Designing a helical minibinder for a Paenibacillus discoidin domain

This site, on a discoidin domain-containing protein from Paenibacillus, is made mostly of loops. It mixes acidic side chains, an arginine, a glycine-rich stretch and a few hydrophobic residues, so a helical binder has to accommodate charge, exposed backbone and nonpolar surface within a small area. All structures and binding outcomes here come from a predictive model, and none has been measured.

Target sequence: MIKLQYSPYLNAFETPRGLTEGGTVTVSSSNSPAGEEKEQAFDNSEATKWLLINNTGWIQYQFAGTDAHAVTSYKITSANDEPDRDPLGWTLSGSNDGTNWTTVDTRSNQDFQNRYQTNTYTFSNTTAYKYYRFDFSNNSGGLLQVAEIRLYE

Starting binder, 88 residues: QEILEMLQQQLQEVEEQGRQVIRTIDPAQRELRRLRQQPNADSAENQAERAAIQAERDRLTEEAQMLYQVARILRRQIEEEAARQAQQ

The predicted pose of the binder on its target:
């Protein structure tokens, strides 16, 4: 029985590992408190968060070496506090050269009602990309935060 | 020695200031949400009030950004000084 019951604050413990290991994370701005930086969004831990001191920003994952994947699903987990810092909308784009981007998914009016809530998003894509970039917006906030992002084929 | 301690003290002060500024941003965000949810959200008065709060939130956000840029510079200086002392 243990711990498979729904818990909005513990949901992240059941989240499957995604594709994001060993790659490189890049962000629009390094205006983040120490310990709440870009790597915390892709460290496979919902106990840490990326906090950006701005209401918009982008974060990019580059797969290691020559790896490229046709991502078709992703999960975003809300952080520990302050729901007004949650992402409200975003575009997800793929690239193979880091400069020419193709939008593969667009979301708006999203809501993470609970802390550590993981929302799953699925989209159609058959192209393998080396880079995936989220351009996040939090129209109502002055801050933007995410506990974890996971990518899946 | 004394350089590392001075840099670490400066970093602690800057990070504390940053945390204090961030704590003032969250109430502004909450008030904006409250105003957007009121029946009169489309009124000129409500929109003007939100615009004023947004401007203050943006000013506070810029202040926090500056403080954390300084903190990042200080952290780099601490790392460089620690490496220099270890090379010693």
């Amino acid at each position: 029985m243990i711990k498979l019951q729904y818990s909005p604050y513990l949901n992240a413990f059941e989240t499957p590992r995604g594709l994001t290991e060993g790659g490189t994370v890049t962000v629009s701005s390094s205006n983040s408190p120490a310990g709440e930086e870009k790597e915390q969004a892709f460290d496979n831990s919902e106990a840490t968060k990326w906090l950006l001191i701005n209401n918009t920003g982008w974060i990019q994952y580059q797969f290691a070496g020559t790896d490229a994947h046709a991502v078709t699903s992703y999960k975003i987990t809300s952080a520990n506090d302050e729901p007004d810092r949650d992402p409200l909308g975003w575009t997800l784009s793929g690239s193979n050269d880091g400069t020419n981007w193709t939008t593969v998914d667009t979301r708006s009016n999203q809501d993470f009602q609970n802390r550590y809530q993981t929302n799953t998003y699925t989209f159609s894509n058959t192209t393998a990309y080396k880079y995936y970039r989220f351009d996040f917006s939090n129209n109502s906030g002055g801050l933007l935060q995410v506990a974890e992002i996971r990518l899946y084929e | 020695q004394e350089i590392l301690e001075m840099l670490q003290q400066q970093l602690q002060e800057v990070e504390e200031q940053g945390r204090q500024v961030i704590r003032t941003i969250d109430p502004a965000q909450r008030e904006l949400r409250r105003l957007r949810q009121q029946p009169n959200a489309d009124s000129a008065e409500n929109q003007a009030e939100r615009a004023a709060i947004q401007a203050e939130r943006d000013r506070l956000t810029e202040e926090a950004q500056m403080l954390y840029q300084v903190a990042r510079i200080l952290r780099r200086q601490i790392e460089e000084e620690a490496a220099r002392q270890a090379q010693q």

The binder's first helix runs past the target's Glu82, Asp84, Arg85 and Leu143. Its second helix crosses the target's Ser140 to Gly142 loop, Ile53 and the Ser30 to Ala34 loop. Every mutation is in the binder, and each mutant is made from and compared with the parent, meaning the best design so far.

Changing glutamate 15 to leucine, aspartate 26 to glutamine, glutamine 29 to glycine and arginine 30 to methionine gives a mutant that scores far below the parent. The model cannot place it reliably. In the parent, Asp26 and Arg30 form salt bridges with the target's Arg85 and Glu82, respectively, and Gln29 rests on the target's Gly141. Losing those charges and putting a flexible glycine into a helix could both contribute.

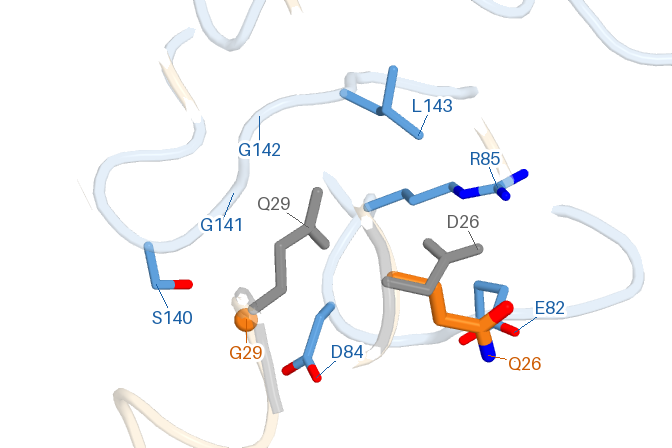
Glutamine 29 to glycine and aspartate 26 to glutamine, overlaid on the parent's pose near the target's Glu82, Arg85 and Gly141, with old side chains gray, new ones orange and target residues blue. Each close-up shows one of several predicted models, with close polar atoms joined by dashes; the text goes by what most predictions agree on, which may be fewer bonds.

The combination of glutamine 29 to serine, alanine 64 to leucine, glutamine 65 to histidine and glutamine 69 to glutamate also scores far below the parent. The short Ser29 only grazes the target, and positions 65 and 69 both let go of the target's Asn31. Leu64 and His65 still reach the target's Ile53, but the binder's Thr61 no longer does, and its Ile25 leaves the target's Leu143. The loss seems to be spread over both helices.

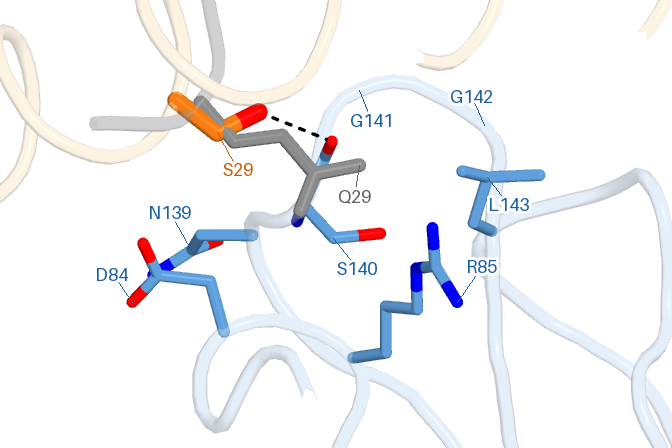
Glutamine 29 to serine, with the target's Asp84, Arg85 and Asn139 to Leu143 loop.

With glutamate 15 to leucine, arginine 30 to glycine, arginine 33 to serine and arginine 36 to glutamate, the design falls far below the parent. No dependable pose emerges. The parent's Arg30 and Arg33 pair with the target's Glu82 and Asp84, and its Arg36 lies against the target's Ser140. Stripping positive charge from a helix that faces acidic residues is a likely cause.

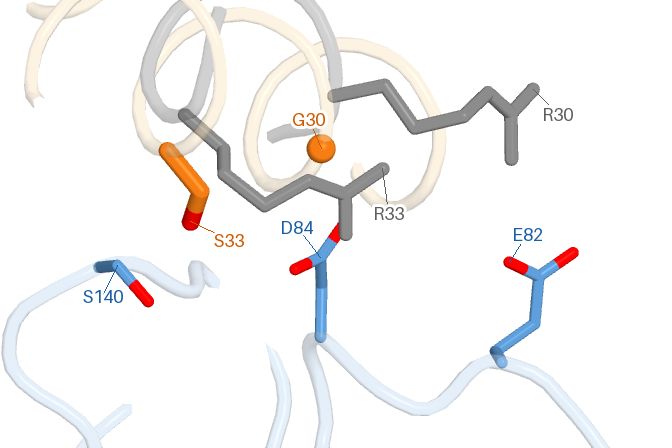
Arginine 33 to serine and arginine 30 to glycine, overlaid on the parent's pose beside the target's Glu82, Asp84 and Ser140.

A mutant carrying glutamate 15 to isoleucine, isoleucine 22 to leucine, leucine 32 to methionine and arginine 72 to glutamine scores far below the parent. Its placement is uncertain. In the parent, Ile22 touches the target's Ile53 and Arg72 hydrogen bonds to the target's Ser30, while Glu15 and Leu32 are marginal. Glutamine may be too short to replace that arginine, but the effects cannot be separated.

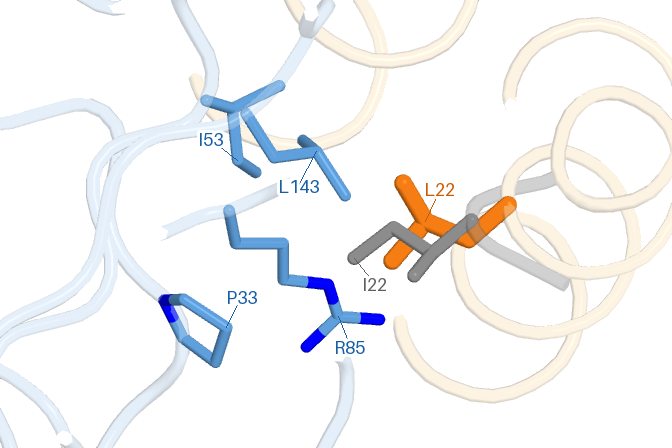
Isoleucine 22 to leucine, overlaid on the parent's pose near the target's Ile53 and Leu143.

On its own, arginine 30 to glutamate scores below the parent. A salt bridge with the target's Glu82 becomes a close approach of negative charges. The binder's Asp26 already sits near that glutamate, so the arginine probably offsets an existing repulsion, which the mutation instead compounds.

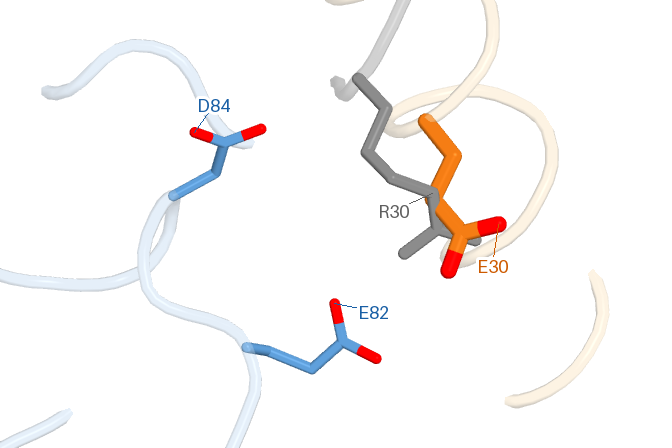
Arginine 30 to glutamate, beside the target's Glu82 and Asp84.

Together, isoleucine 22 to methionine, tyrosine 68 to glutamine, glutamine 69 to arginine and arginine 72 to tyrosine put the design far below the parent. The model finds no convincing arrangement. The parent's Tyr68 covers the target's Pro33 and Ile53, while its Gln69 and Arg72 hydrogen bond to the target's Asn31 and Ser30. Removing the ring and replacing its polar neighbors may undo this end of the interface.

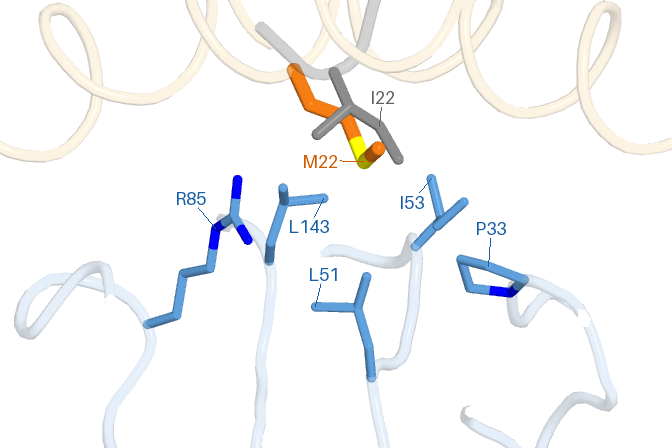
Isoleucine 22 to methionine, among the target's Pro33, Leu51, Ile53 and Leu143.

The set of isoleucine 22 to phenylalanine, glutamine 29 to serine, arginine 33 to lysine and arginine 57 to tyrosine lands far below the parent. Again the pose is unresolved. In the parent, Ile22 meets the target's Ile53, Arg33 pairs with its Asp84, and Gln29 and Arg57 lie on its glycine loop. Lysine preserves the charge, but the new rings may be too bulky, or serine too short.

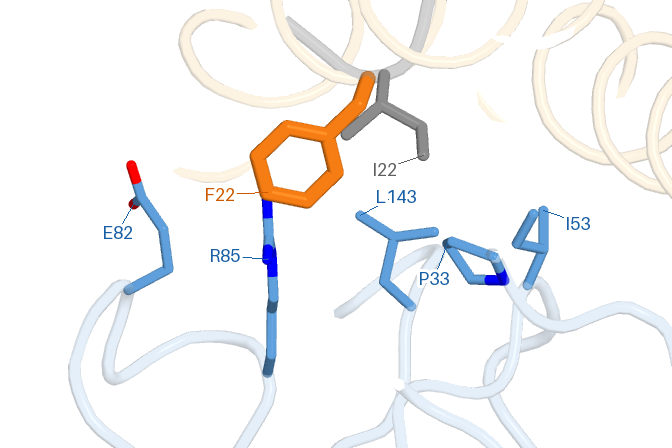
Isoleucine 22 to phenylalanine, overlaid on the parent's pose near the target's Pro33, Ile53 and Leu143.

Introducing glutamate 15 to leucine, isoleucine 25 to glutamate, aspartate 26 to lysine and arginine 36 to methionine yields a score far below the parent's. The binder moves to a different pose, with Leu15 on the target's Phe13, Met36 on its Leu4 and Lys26 paired with its Glu14. The original site plausibly suits it less because Glu25 would face the target's nonpolar Leu143, and Lys26 the positive Arg85.

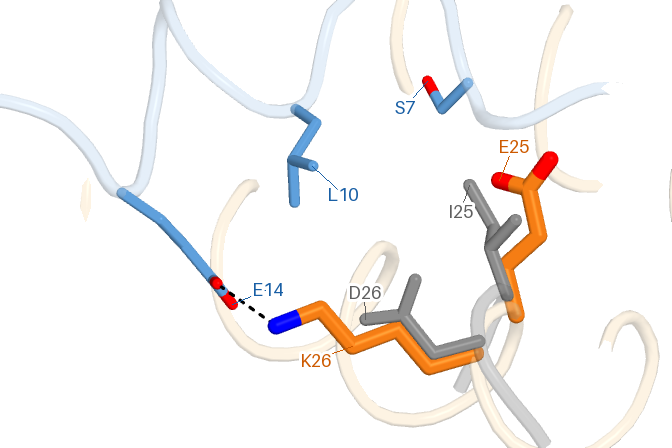
Aspartate 26 to lysine and isoleucine 25 to glutamate, with the parent laid onto the mutant's pose near the target's Ser7, Leu10 and Glu14.

Glutamine 65 to tyrosine, made alone, scores below the parent. The glutamine spans the target's Asn31 and Ile53 and hydrogen bonds to the Ile53 backbone. Tyrosine engages Asn31, including through a backbone hydrogen bond, but gives up Ile53. A slender amide seems to bridge these loops better than a rigid ring.

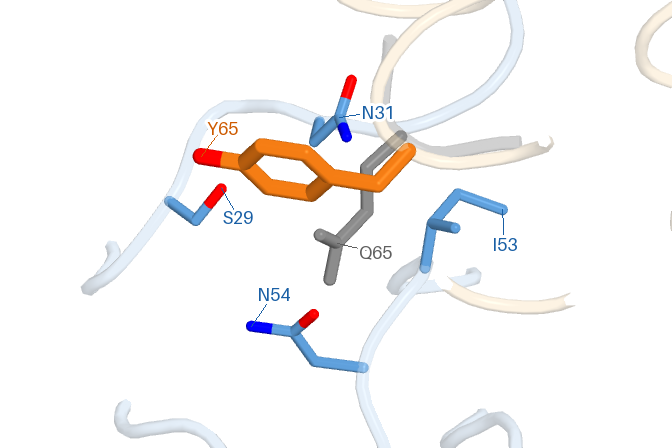
Glutamine 65 to tyrosine, with the target's Asn31, Ile53 and Asn54.

Lengthening aspartate 26 to glutamate drops the score below the parent's. The salt bridge with the target's Arg85 survives, as does the unfavorable closeness to its Glu82. Nearby, the binder's Ile22 replaces Ile25 against the target's Leu143, and Gln29 gains contacts with the glycine loop. The extra length may shift the helix, though the contacts give no clear reason for the decline.

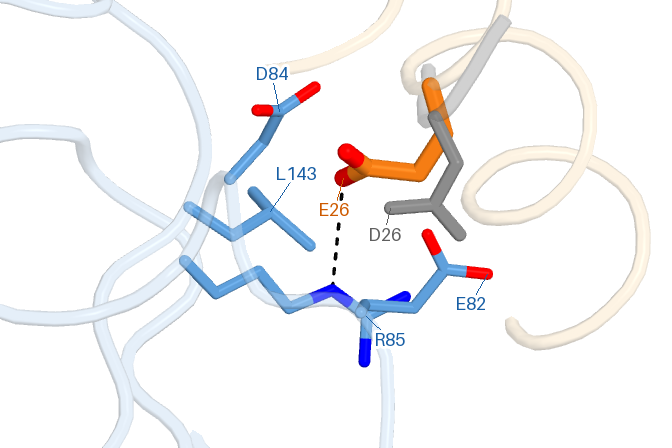
Aspartate 26 to glutamate, near the target's Glu82, Arg85 and Leu143.

The single mutation arginine 57 to methionine scores above the parent. Arginine hydrogen bonds to the backbone of the target's Ser140 and Gly141, whereas methionine simply lies against Gly141. Elsewhere, the binder's Ile22 reaches the target's Leu143, and Arg30 and Arg33 engage its Asp84 more closely. Glycine leaves the backbone exposed, and a flexible nonpolar side chain may cover it without the cost of desolvating a charge. This mutant becomes the parent.

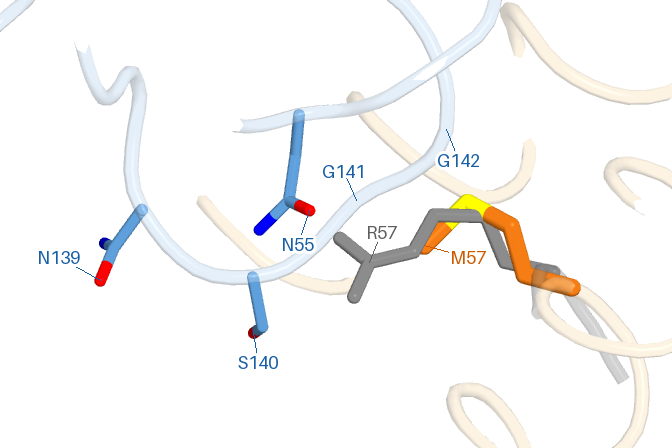
Arginine 57 to methionine, beside the target's Ser140, Gly141 and Gly142.

Trimming isoleucine 25 to alanine scores below the new parent. Isoleucine presses against the target's Leu143, which alanine cannot reach. The binder gains other contacts, including a salt bridge from Arg33 to the target's Asp111, but these apparently do not make up for the lost hydrophobic one.

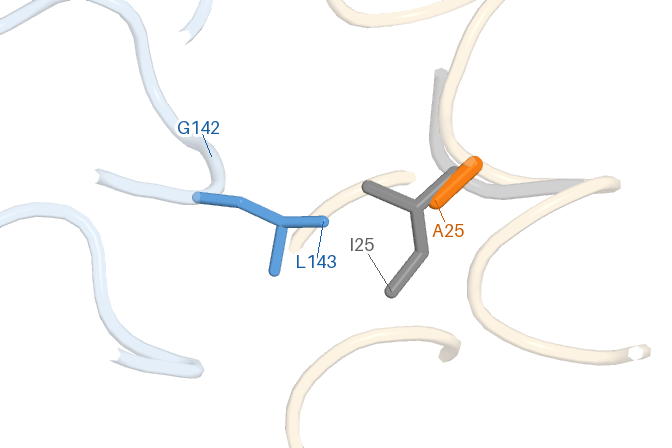
Isoleucine 25 to alanine, near the target's Gly142 and Leu143.

Combining aspartate 26 to lysine, leucine 32 to histidine, arginine 33 to methionine and arginine 36 to serine leaves the design far below the parent. It has no trustworthy pose. The mutations remove the charges that pair with the target's Arg85 and Asp84, and replace the side chains resting on its Ser140 and Asn139. Poor charge matching is a reasonable suspect.

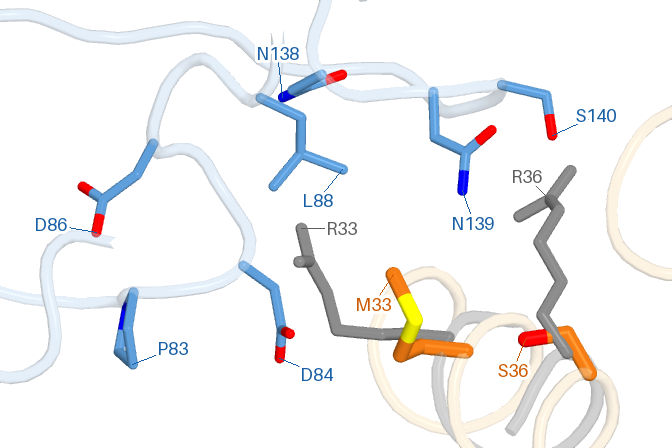
Arginine 33 to methionine and arginine 36 to serine, overlaid on the parent's pose near the target's Asp84, Leu88 and Asn139.

Threonine 61 to valine scores about level with the parent. Swapping a hydroxyl for a methyl keeps the contact with the target's Ile53 and adds one with its Gly142. However, the binder's Ile22 leaves the target's Leu143, and Arg33 loses a hydrogen bond to the Asp84 backbone. Gains and losses may cancel, and the parent is retained.

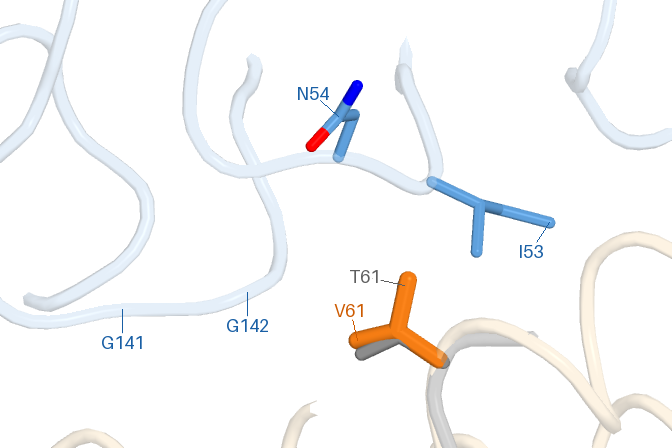
Threonine 61 to valine, with the target's Ile53 and Gly142.

A mutant with isoleucine 22 to leucine, arginine 59 to alanine, threonine 61 to valine and tyrosine 68 to phenylalanine scores above the parent. Leu22 touches both Ile53 and Leu143 on the target, where the parent's isoleucine meets Leu143. Val61 again spans the target's Ile53 and Gly142, and Phe68 keeps the ring against its Pro33 and Ile53. Position 59 has no lasting target contact either way. More continuous nonpolar coverage may explain the gain, but no single mutation can be credited: Val61 alone is neutral, and Leu22 also appears in a mutant that scores far lower. All four are kept.

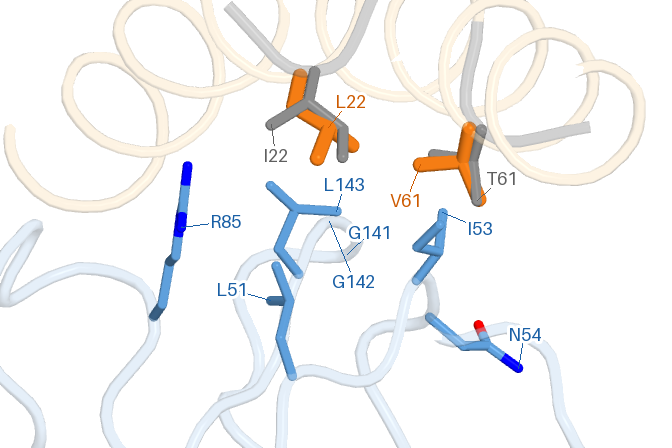
Isoleucine 22 to leucine and threonine 61 to valine, around the target's Ile53, Gly142 and Leu143.

This design, which also carries Met57, is the best overall. It scores above the start, and its interface is predicted with confidence.

Final binder: QEILEMLQQQLQEVEEQGRQVLRTIDPAQRELRRLRQQPNADSAENQAERAAIQAEMDALVEEAQMLFQVARILRRQIEEEAARQAQQ

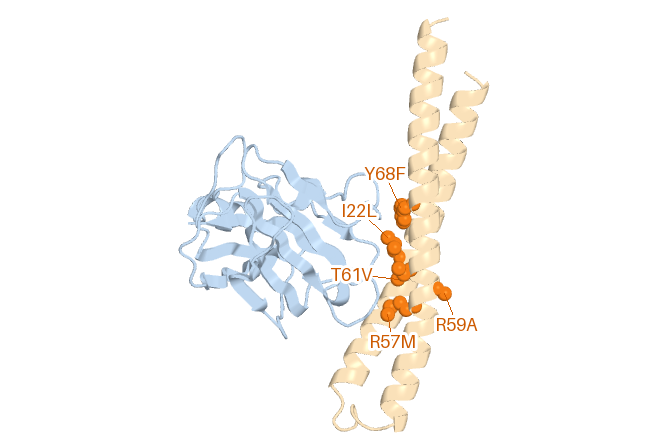
The final complex, with the target pale blue, the binder pale orange and side chains that differ from the start as orange spheres.

The predictions favor a nonpolar center over the target's Ile53, Leu143, Gly141 and Gly142. The binder supplies it with Leu22, Ile25, Met57 and Val61, and extends it to the target's Pro33 with a ring at position 68. Single mutations support a large hydrophobic side chain at 25 and methionine over arginine at 57, while threonine and valine perform alike at 61.

Around that center, they favor matched charges: the binder's Arg30 for the target's Glu82, Arg33 for Asp84 and a short Asp26 for Arg85. The binder's Gln65 bridges the target's Asn31 and Ile53. Its Gln29, Arg36, Gln69 and Arg72 add hydrogen bonds to the surrounding loops, although these residues and Arg33 are only ever changed in combination.

The predictions argue against an acid at binder position 30, a longer acid at 26, alanine at 25 and tyrosine at 65. They also discourage replacing several charged or hydrogen-bonding interface residues at once, since every such mutant scores far below its parent.